# Antibody Fv variants against an FMN reductase-like protein

A leucine on a β-strand sat at the centre of this site, contacted by two phenylalanines and a threonine of the starting antibody Fv. It belonged to the target, an NADPH-dependent FMN reductase-like domain-containing protein from Actinomycetes. All structures, and all verdicts on stronger, weaker or unchanged binding, were computed rather than measured.

Target sequence: MVTAVVVGNPKPASRTLTAATHVARKLTGNEPDLVVDIATLGPRVLDWSDAEVTQLVEAVGAADLVIVASPTYKGTYTGLLKVFLDRFAGGTGLRGLAVPLLLGASPAHSLAPELTLRPVLTELGATVPGRGLYVIDRDHEDPEAYAAWLAATRPLVERVAGVNA

Starting Fv: VH: QVQLVQSGAEVKKPGASVKVSCKASGYFLRYFSINWVRQAPRQGLEWMGMISLKDGKTRYAQKFKDRVTMTRDTSTSTVYMELSSLRSEDTAVYYCARLLTLGIIYTGAYWGQGTLVTVSS VL: DIVMTQTPLSLSVTPGQPASISCRSSESLLYYGDIYDLYWYLHKPGQPPQLLIYLASLRYSGVPDRFSGSGSGTDFTLKISRVEAEDVGVYYCMQGLKHPITFGGGTKVEIK

This is the structural model for those sequences.
């Protein structure tokens, strides 16, 4: 299963990246094939004529599985993530499975990935297996923060992989 | 899985050319550039240039510009580096690599196993 | 071309002791904000180079936490908190900001 991770944290190498990579490993048993830490693109993410960013968008869109992750700012994903997601064509830009993942400080935002990020990923053409994942940011290295979600979601991902194989 | 696999060692005479191949295995490598880096005996690493697998565009270091040609074959996901007018100082191990550069981060910095090119009379 | 100057040329280190390698560039390696397009590689005999540190301070996947990078502008440092036998080799800094991509001259690390 060809897998990408996309992270919209304003600082590179964030807890969000650690969490997204962990989810990719636990769903697939392998390291992700692509990792887009959007902060490292800098101003180039705004330049629609940048060929390398365009190629990166195409590569992510072709993945069988994409983990799309962000910290929770103002009850939702970051503007930085949205700037990158705006580069994808509606309906066809994401061709496989996508997993919305948000990290936040408050349980009050536990539905944010499902209610705010999933609709964007669906608009881009992705299939979102199960529910979006919310992780309390201080717990991002605790396996228990992922356990119930993985148990519900991994079988769905595996069925898609088995059918396409 | 991602691999860069290079052609085998070569022995050449001064004035000849050498063409080293680098086959990229991995679904996403066709979206990225492949760099060529060499190391002469008892010397450091030296960047020679790069080629995009996607569009075939090249960039060459000025030192090699007149003697190096990089090409690609998209059907086999293979890039080639040809160095002409060989001299004894071109004796080196030649590597193809996917480098993490220009602020864009991809999973996996990958290097081929290296190809020894020996230029001797 | 951006010239990369490494010091020292070699280090002989007692196992378990720290090591520090300096890299200076002829011009700023700032990409944007506080992101510097500076990389550290280890080249062991008989193997291709392996990436240790990217963007001056970030550890590459699988690299032990005894390796750390720091610096800004034109001055960068790689530190090994406790040198182990497997750390023997030649260390290179590399800049990716401008073509041609250039490497430092290398620092050979040996065990005493």
């Amino acid at each position: 299963m060809v897998t990408a991770v996309v992270v919209g944290n304003p600082k590179p190498a964030s807890r969000t990246l650690t969490a997204a990579t962990h989810v990719a490993r636990k769903l697939t048993g392998n390291e992700p094939d692509l990792v887009v830490d959007i902060a490292t693109l800098g101003p180039r993410v705004l330049d629609w004529s940048d060929a390398e960013v365009t190629q990166l968008v195409e590569a992510v869109g072709a993945a069988d599985l994409v983990i799309v992750a962000s910290p929770t700012y103002k009850g939702t994903y970051t503007g930085l993530l949205k700037v990158f997601l705006d580069r994808f064509a509606g309906g066809t830009g994401l061709r496989g499975l996508a997993v919305p993942l948000l990290l936040g400080a408050s349980p009050a935002h536990s539905l944010a990935p499902e209610l705010t990020l999933r609709p964007v990923l669906t608009e881009l053409g992705a299939t979102v297996p199960g529910r979006g994942l919310y992780v309390i940011d201080r717990d991002h290295e605790d396996p228990e923060a992922y356990a119930a979600w993985l148990a519900a979601t991994r079988p769905l991902v595996e069925r898609v992989a088995g059918v396409n194989a | 899985q991602v691999q860069l696999v290079q052609s085998g060692a070569e022995v050449k005479k001064p004035g000849a050319s050498v063409k080293v191949s680098c086959k990229a295995s991995g679904y996403f490598l066709r979206y990225f550039s492949i760099n060529w880096v060499r190391q002469a005996p008892r010397q450091g690493l030296e960047w020679m240039g790069m080629i995009s697998l996607k569009d075939g565009k090249t960039r060459y270091a000025q030192k090699f510009k007149d003697r190096v040609t990089m090409t690609r074959d998209t059907s086999t996901s293979t890039v080639y580096m040809e160095l002409s007018s060989l001299r004894s100082e071109d004796t080196a191990v030649y590597y193809c690599a996917r480098l993490l550069t220009l602020g864009i981060i991809y999973t996996g910095a990958y290097w081929g196993q290296g190809t020894l090119v020996t230029v001797s009379s | 071309d951006i010239v990369m100057t490494q010091t020292p040329l070699s280090l002989s280190v007692t196992p378990g002791q720290p090591a520090s390698i300096s890299c200076r560039s002829s011009e700023s390696l700032l990409y944007y904000g506080d992101i510097y397009d500076l990389y550290w590689y280890l080249h062991k005999p008989g193997q291709p180079p392996q990436l240790l540190i990217y963007l001056a301070s970030l550890r590459y996947s699988g690299v032990p936490d005894r390796f750390s990078g720091s610096g800004s502008g034109t001055d960068f440092t790689l530190k090994i908190s406790r040198v182990e036998a497997e750390d023997v080799g030649v260390y290179y800094c590399m800049q990716g900001l401008k073509h041609p991509i250039t490497f430092g001259g290398g620092t050979k690390v040996e065990i005493k």

HC and LC mark the binder's heavy and light chains, and numbering runs sequentially along each chain. Initially, HC CDR1 lay over the target's Leu34 and its helix around Ala59, HC CDR3 stretched from that strand toward target Thr40 and Arg44, and the LC covered target Ala39 to Pro43, Pro12 and Ala13. Each candidate was compared with its parent, the best design so far.

## 1. HC position 32

Serine in place of HC Phe32 left predicted binding about the same. The phenyl ring had rested on target Leu34, whereas serine found no lasting partner. HC Tyr106 now met target Leu34 and HC Tyr27 reached target Ala62, which may have compensated. The parent was kept.

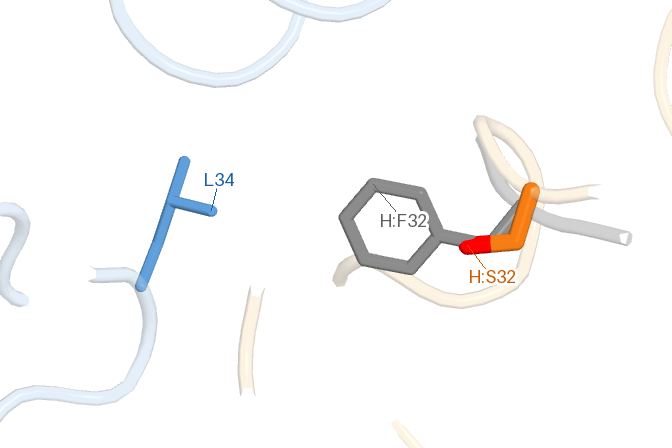
Serine in place of HC Phe32 near target Leu34, with the old side chain gray, the new one orange and the target blue. Dashes in these pictures mark polar contacts in a single prediction; only those that persist from model to model count as bonds in the text.

## 2. HC positions 31, 52, 54 and 103

With aspartate in place of HC Tyr31, histidine in place of HC Ser52, and glutamine in place of both HC Lys54 and HC Gly103, the modelled interaction got much weaker. HC Asp31 touched target Gln55 instead of Glu58 and Ala59, and HC His52 only grazed the target. The lysine's salt bridge to target Glu58 vanished, and HC Gln103 leaned on target Glu52 without glycine's backbone hydrogen bond to target Thr40.

The pose shifted, and LC Tyr32 lost its hydrogen bond to target Ala39. Removing a positive charge and adding a negative one near a glutamate plausibly hurt, but no replacement was isolated. None was retained.

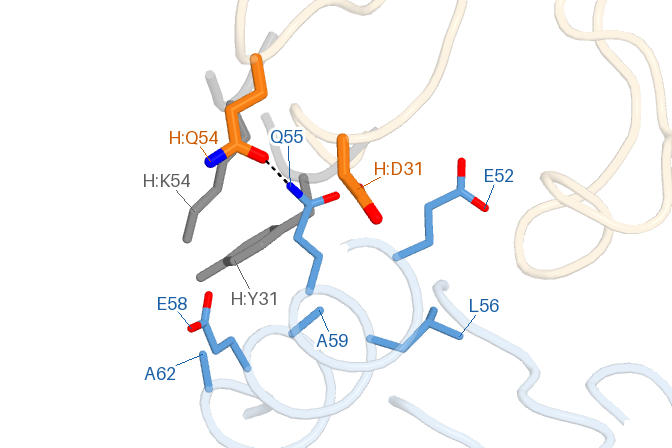
Aspartate in place of HC Tyr31 and glutamine in place of HC Lys54, with target Glu52, Gln55, Leu56, Glu58, Ala59 and Ala62.

## 3. HC position 105

Tryptophan in place of HC Ile105 made little difference to predicted binding. Isoleucine had only brushed target Val35, while the indole lay against target Val36 and Leu56. The added hydrophobic contact brought no evident benefit, and the parent stayed.

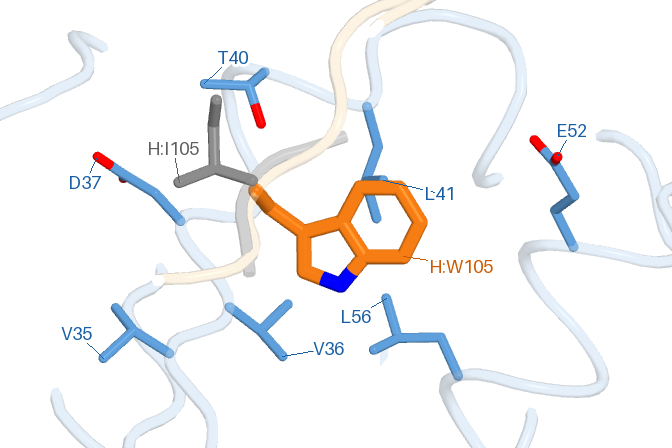
Tryptophan in place of HC Ile105, among target residues including Val35, Val36 and Leu56.

## 4. LC position 32

The modelled interaction held steady with phenylalanine in place of LC Tyr32. Removing the hydroxyl cost a hydrogen bond to the backbone of target Ala39, but the ring still covered target Gly42 and Pro43, and HC Tyr27 picked up target Ala62. That bond therefore seemed dispensable. The parent was unchanged.

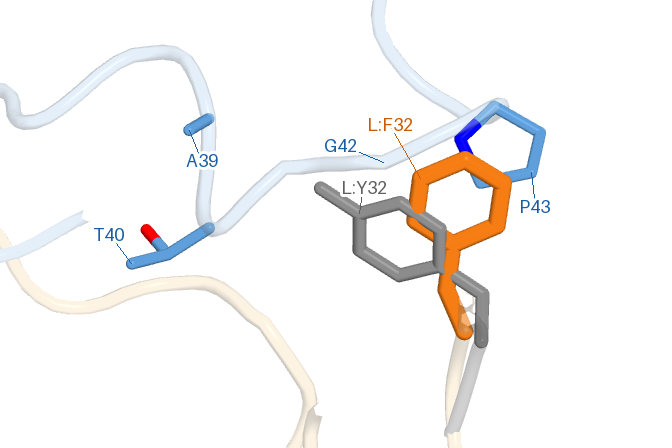
Phenylalanine in place of LC Tyr32, beside target Ala39, Thr40, Gly42 and Pro43.

## 5. LC position 32

Glycine in place of LC Tyr32 was predicted to diminish binding. This time the contact with target Gly42 and Pro43 went along with the hydrogen bond. LC Tyr31 also lost its bond to the backbone of target Leu41, and LC Leu58 left target Ala13, although LC Ile35 gained target Thr40. Set against phenylalanine, this suggested that the ring was the useful part. Tyrosine was kept.

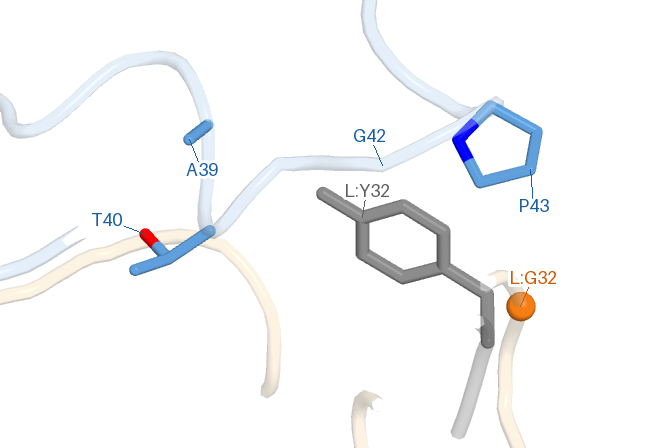
Glycine in place of LC Tyr32, beside target Ala39, Thr40, Gly42 and Pro43.

## 6. HC position 106

Leucine in place of HC Tyr106 was predicted to preserve binding. Tyrosine had skimmed target Leu34 and Val35, and leucine skimmed only the latter, so apparently little was at stake. The replacement was not adopted.

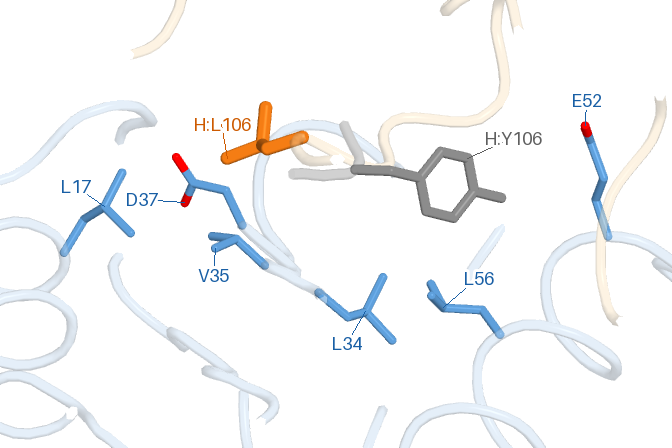
Leucine in place of HC Tyr106, with target residues including Leu34 and Val35.

## 7. HC position 105

Arginine in place of HC Ile105 left the modelled interaction about as strong as before. Like isoleucine, it made only glancing contact with target Val35, adding a similarly faint one with target Leu17. Such loose contact may explain why a charge was tolerated. The parent remained.

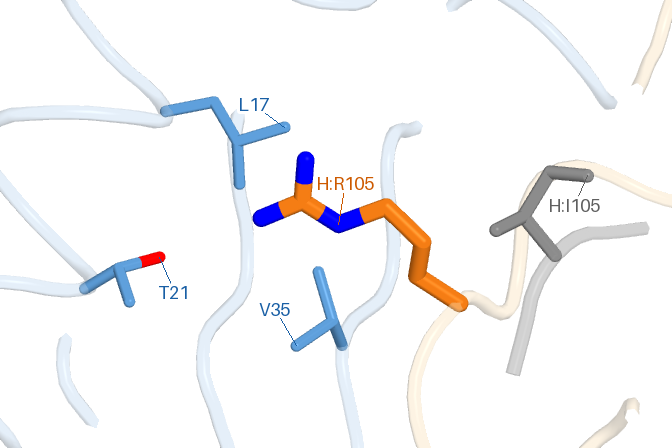
Arginine in place of HC Ile105 near target Leu17, Thr21 and Val35, with the old binder overlaid on the new pose.

## 8. LC position 60

Alanine in place of LC Tyr60 was predicted to boost binding. Neither residue made a persistent contact with the target from this CDR2 position. Elsewhere, HC Tyr106 settled against target Leu34, so the effect may have been indirect, but the contacts did not establish a cause. This candidate became the parent.

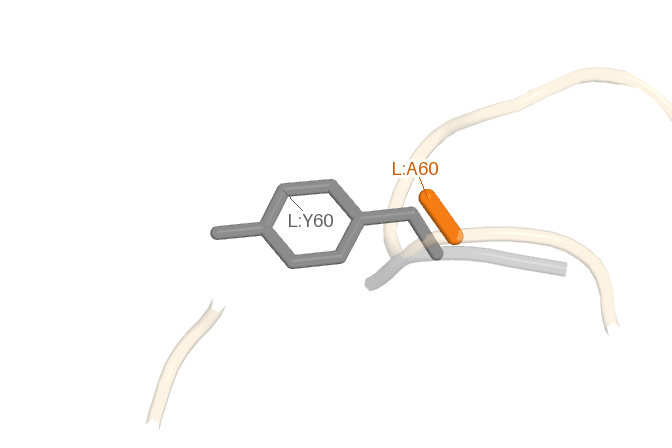
Alanine in place of LC Tyr60, with no target residue near enough to draw.

## 9. HC position 28

With proline in place of HC Phe28, computed binding stayed level. The parent's phenylalanine lay against target Asp33 and Leu34, which proline scarcely reached. HC Tyr27 took up both contacts, and HC Gly103 gained a main-chain hydrogen bond with target Asp37, while LC Leu58 lost target Ala13. Gains and losses seemed to cancel, and the parent was kept.

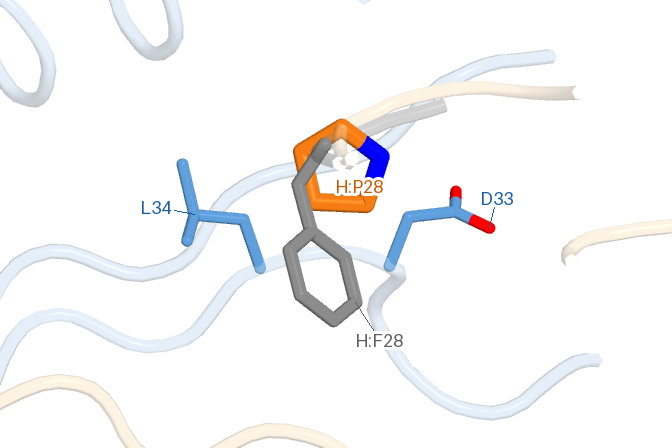
Proline in place of HC Phe28, next to target Asp33 and Leu34.

## 10. HC positions 50 and 106, LC positions 55 and 58

Tryptophan in place of both HC Met50 and HC Tyr106, threonine in place of LC Leu55 and tyrosine in place of LC Leu58 together weakened the modelled interaction. HC Trp106 traded target Leu34 for Thr21, Glu31, Pro32 and Val35, and HC Trp50 lacked methionine's faint contact with target Glu52. LC Tyr58 kept target Pro12 and Ala13, but LC Thr55 gave up leucine's contact with target Thr40. That loss, or the bulky indoles, may have been responsible, though the effects could not be separated. The set was dropped.

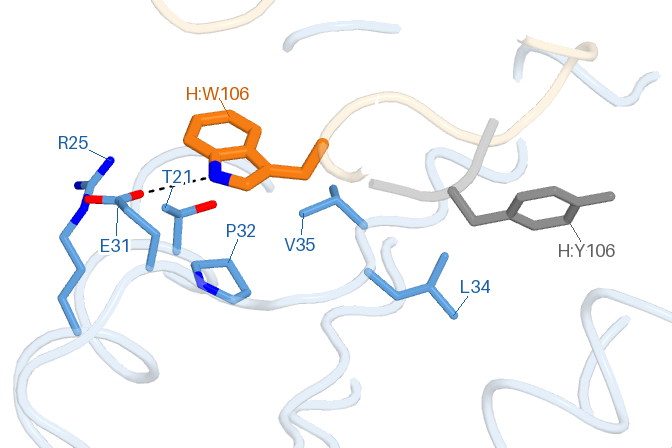
Tryptophan in place of HC Tyr106 near target Thr21, Arg25, Glu31, Pro32, Leu34 and Val35, with the old binder overlaid on the new pose.

## 11. HC positions 28, 100 and 105, LC position 32

Proline in place of both HC Phe28 and HC Leu100, valine in place of HC Ile105 and tryptophan in place of LC Tyr32 together strengthened the modelled interaction. Where isoleucine had touched only lightly, HC Val105 nestled against target Leu17, Val35 and Asp37 and formed a main-chain hydrogen bond with target Val35. Valine favors extended conformations, which may have suited pairing with this strand.

LC Trp32 still covered target Gly42 and Pro43, without the bond to target Ala39. HC Tyr27 again took over target Asp33 and Leu34 from its neighbour, and HC Pro100, like the leucine, had no stable contact. HC Tyr106 left target Leu34, and LC Leu58 left target Ala13. No single replacement could be credited, and all four passed into the new parent.

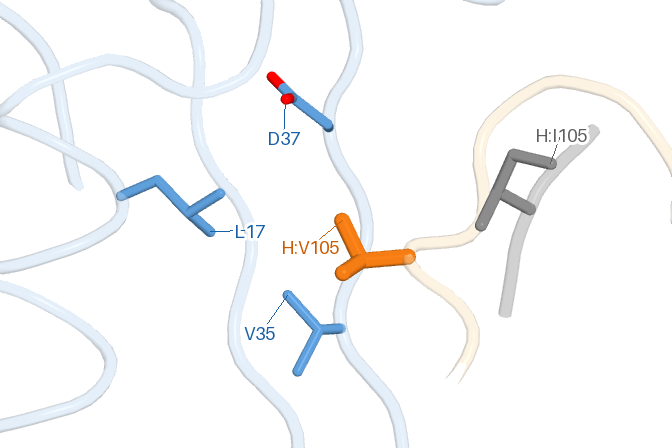
Valine in place of HC Ile105 near target Leu17, Val35 and Asp37, with the old binder overlaid on the new pose.

## 12. HC positions 31, 33 and 102, LC position 31

Arginine in place of HC Tyr31, asparagine in place of HC Ser33, phenylalanine in place of HC Leu102 and alanine in place of LC Tyr31 were predicted to diminish binding sharply. LC Tyr31 had lain along target Leu41 to Arg44, hydrogen-bonding to the backbone at both ends, and alanine kept none of this. HC Arg31 held target Ala59 but lost Glu58 and Ala62, HC Phe102 held target Arg44 but lost Leu41, and HC Asn33 no longer brushed target Gln55. Losing the tyrosines was a likely cause, though neither was replaced alone. The parent stood.

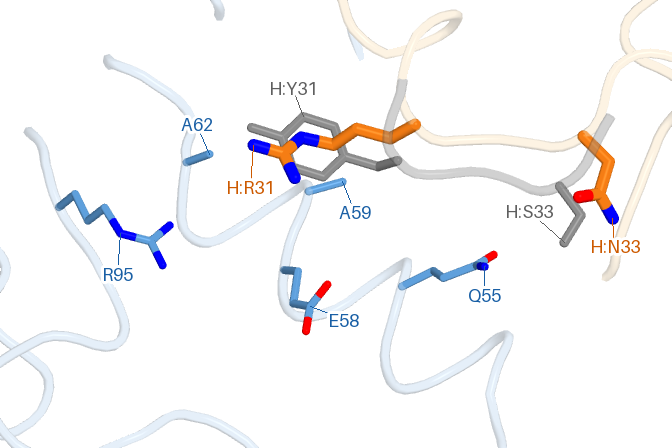
Arginine in place of HC Tyr31 and asparagine in place of HC Ser33, with target Gln55, Glu58, Ala59, Ala62 and Arg95.

## 13. HC position 106

Proline in place of HC Tyr106 made the modelled interaction stronger. Neither the parent's tyrosine nor the proline engaged the target consistently. HC Lys54 gained contact with target Gln55 and LC Leu58 regained target Ala13, while HC Tyr31 lost target Ala62. Since leucine had been neutral here in an earlier parent, proline may have helped by restraining the backbone beside HC Val105. It was carried forward.

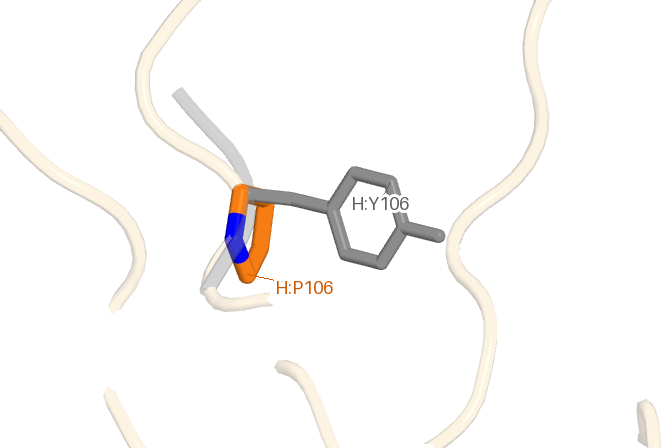
Proline in place of HC Tyr106, with no target residue near enough to draw.

## 14. LC position 58

Tyrosine in place of LC Leu58 left predicted binding essentially unchanged. Leucine touched target Ala13, and the larger ring reached target Pro12 as well, to no evident advantage. Leucine was retained.

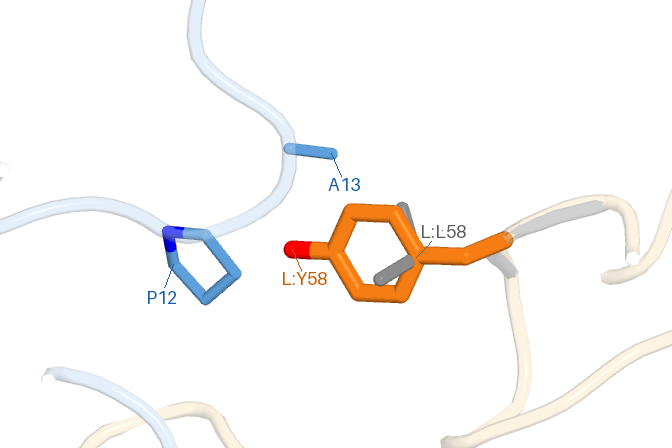
Tyrosine in place of LC Leu58, beside target Pro12 and Ala13.

## Final design

Candidate 13 was the best overall, with a confidently modelled interface and predicted binding far better than the start's. It carried HC Pro28, Pro100, Val105 and Pro106, plus LC Trp32 and Ala60.

Final Fv: VH: QVQLVQSGAEVKKPGASVKVSCKASGYPLRYFSINWVRQAPRQGLEWMGMISLKDGKTRYAQKFKDRVTMTRDTSTSTVYMELSSLRSEDTAVYYCARLPTLGIVPTGAYWGQGTLVTVSS VL: DIVMTQTPLSLSVTPGQPASISCRSSESLLYWGDIYDLYWYLHKPGQPPQLLIYLASLRASGVPDRFSGSGSGTDFTLKISRVEAEDVGVYYCMQGLKHPITFGGGTKVEIK

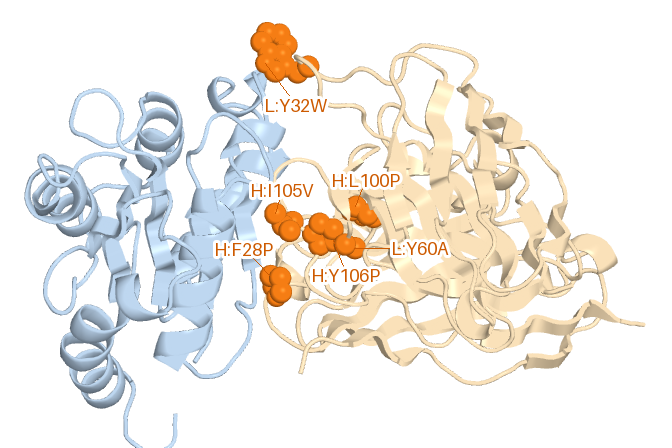
The whole final complex, with the target pale blue, the binder pale orange and side chains differing from the start as orange spheres.

## What the target wanted

The predictions favored an HC CDR3 running along the target strand, with HC Gly103 and Val105 bonding through their backbones to target Asp37 and Val35, followed by proline at HC 106. Aromatic or hydrophobic side chains at HC 27, 28, 32 and 104 surrounded target Leu34, although HC 32 tolerated serine. On one flank, the preferred designs kept HC Tyr31 against the target helix and HC Lys54 paired with target Glu58. On the other, they kept LC Tyr31 and an aromatic ring at LC 32 over target Leu41 to Arg44, with LC Leu55 on target Thr40. Away from the contacts, alanine was favored over tyrosine at LC 60.

The predictions argued against glycine at LC 32 and, from grouped replacements only, against giving up either Tyr31, the salt bridge, HC Gly103 or LC Leu55. Extra bulk at HC 105 or LC 58 added contact without a predicted gain.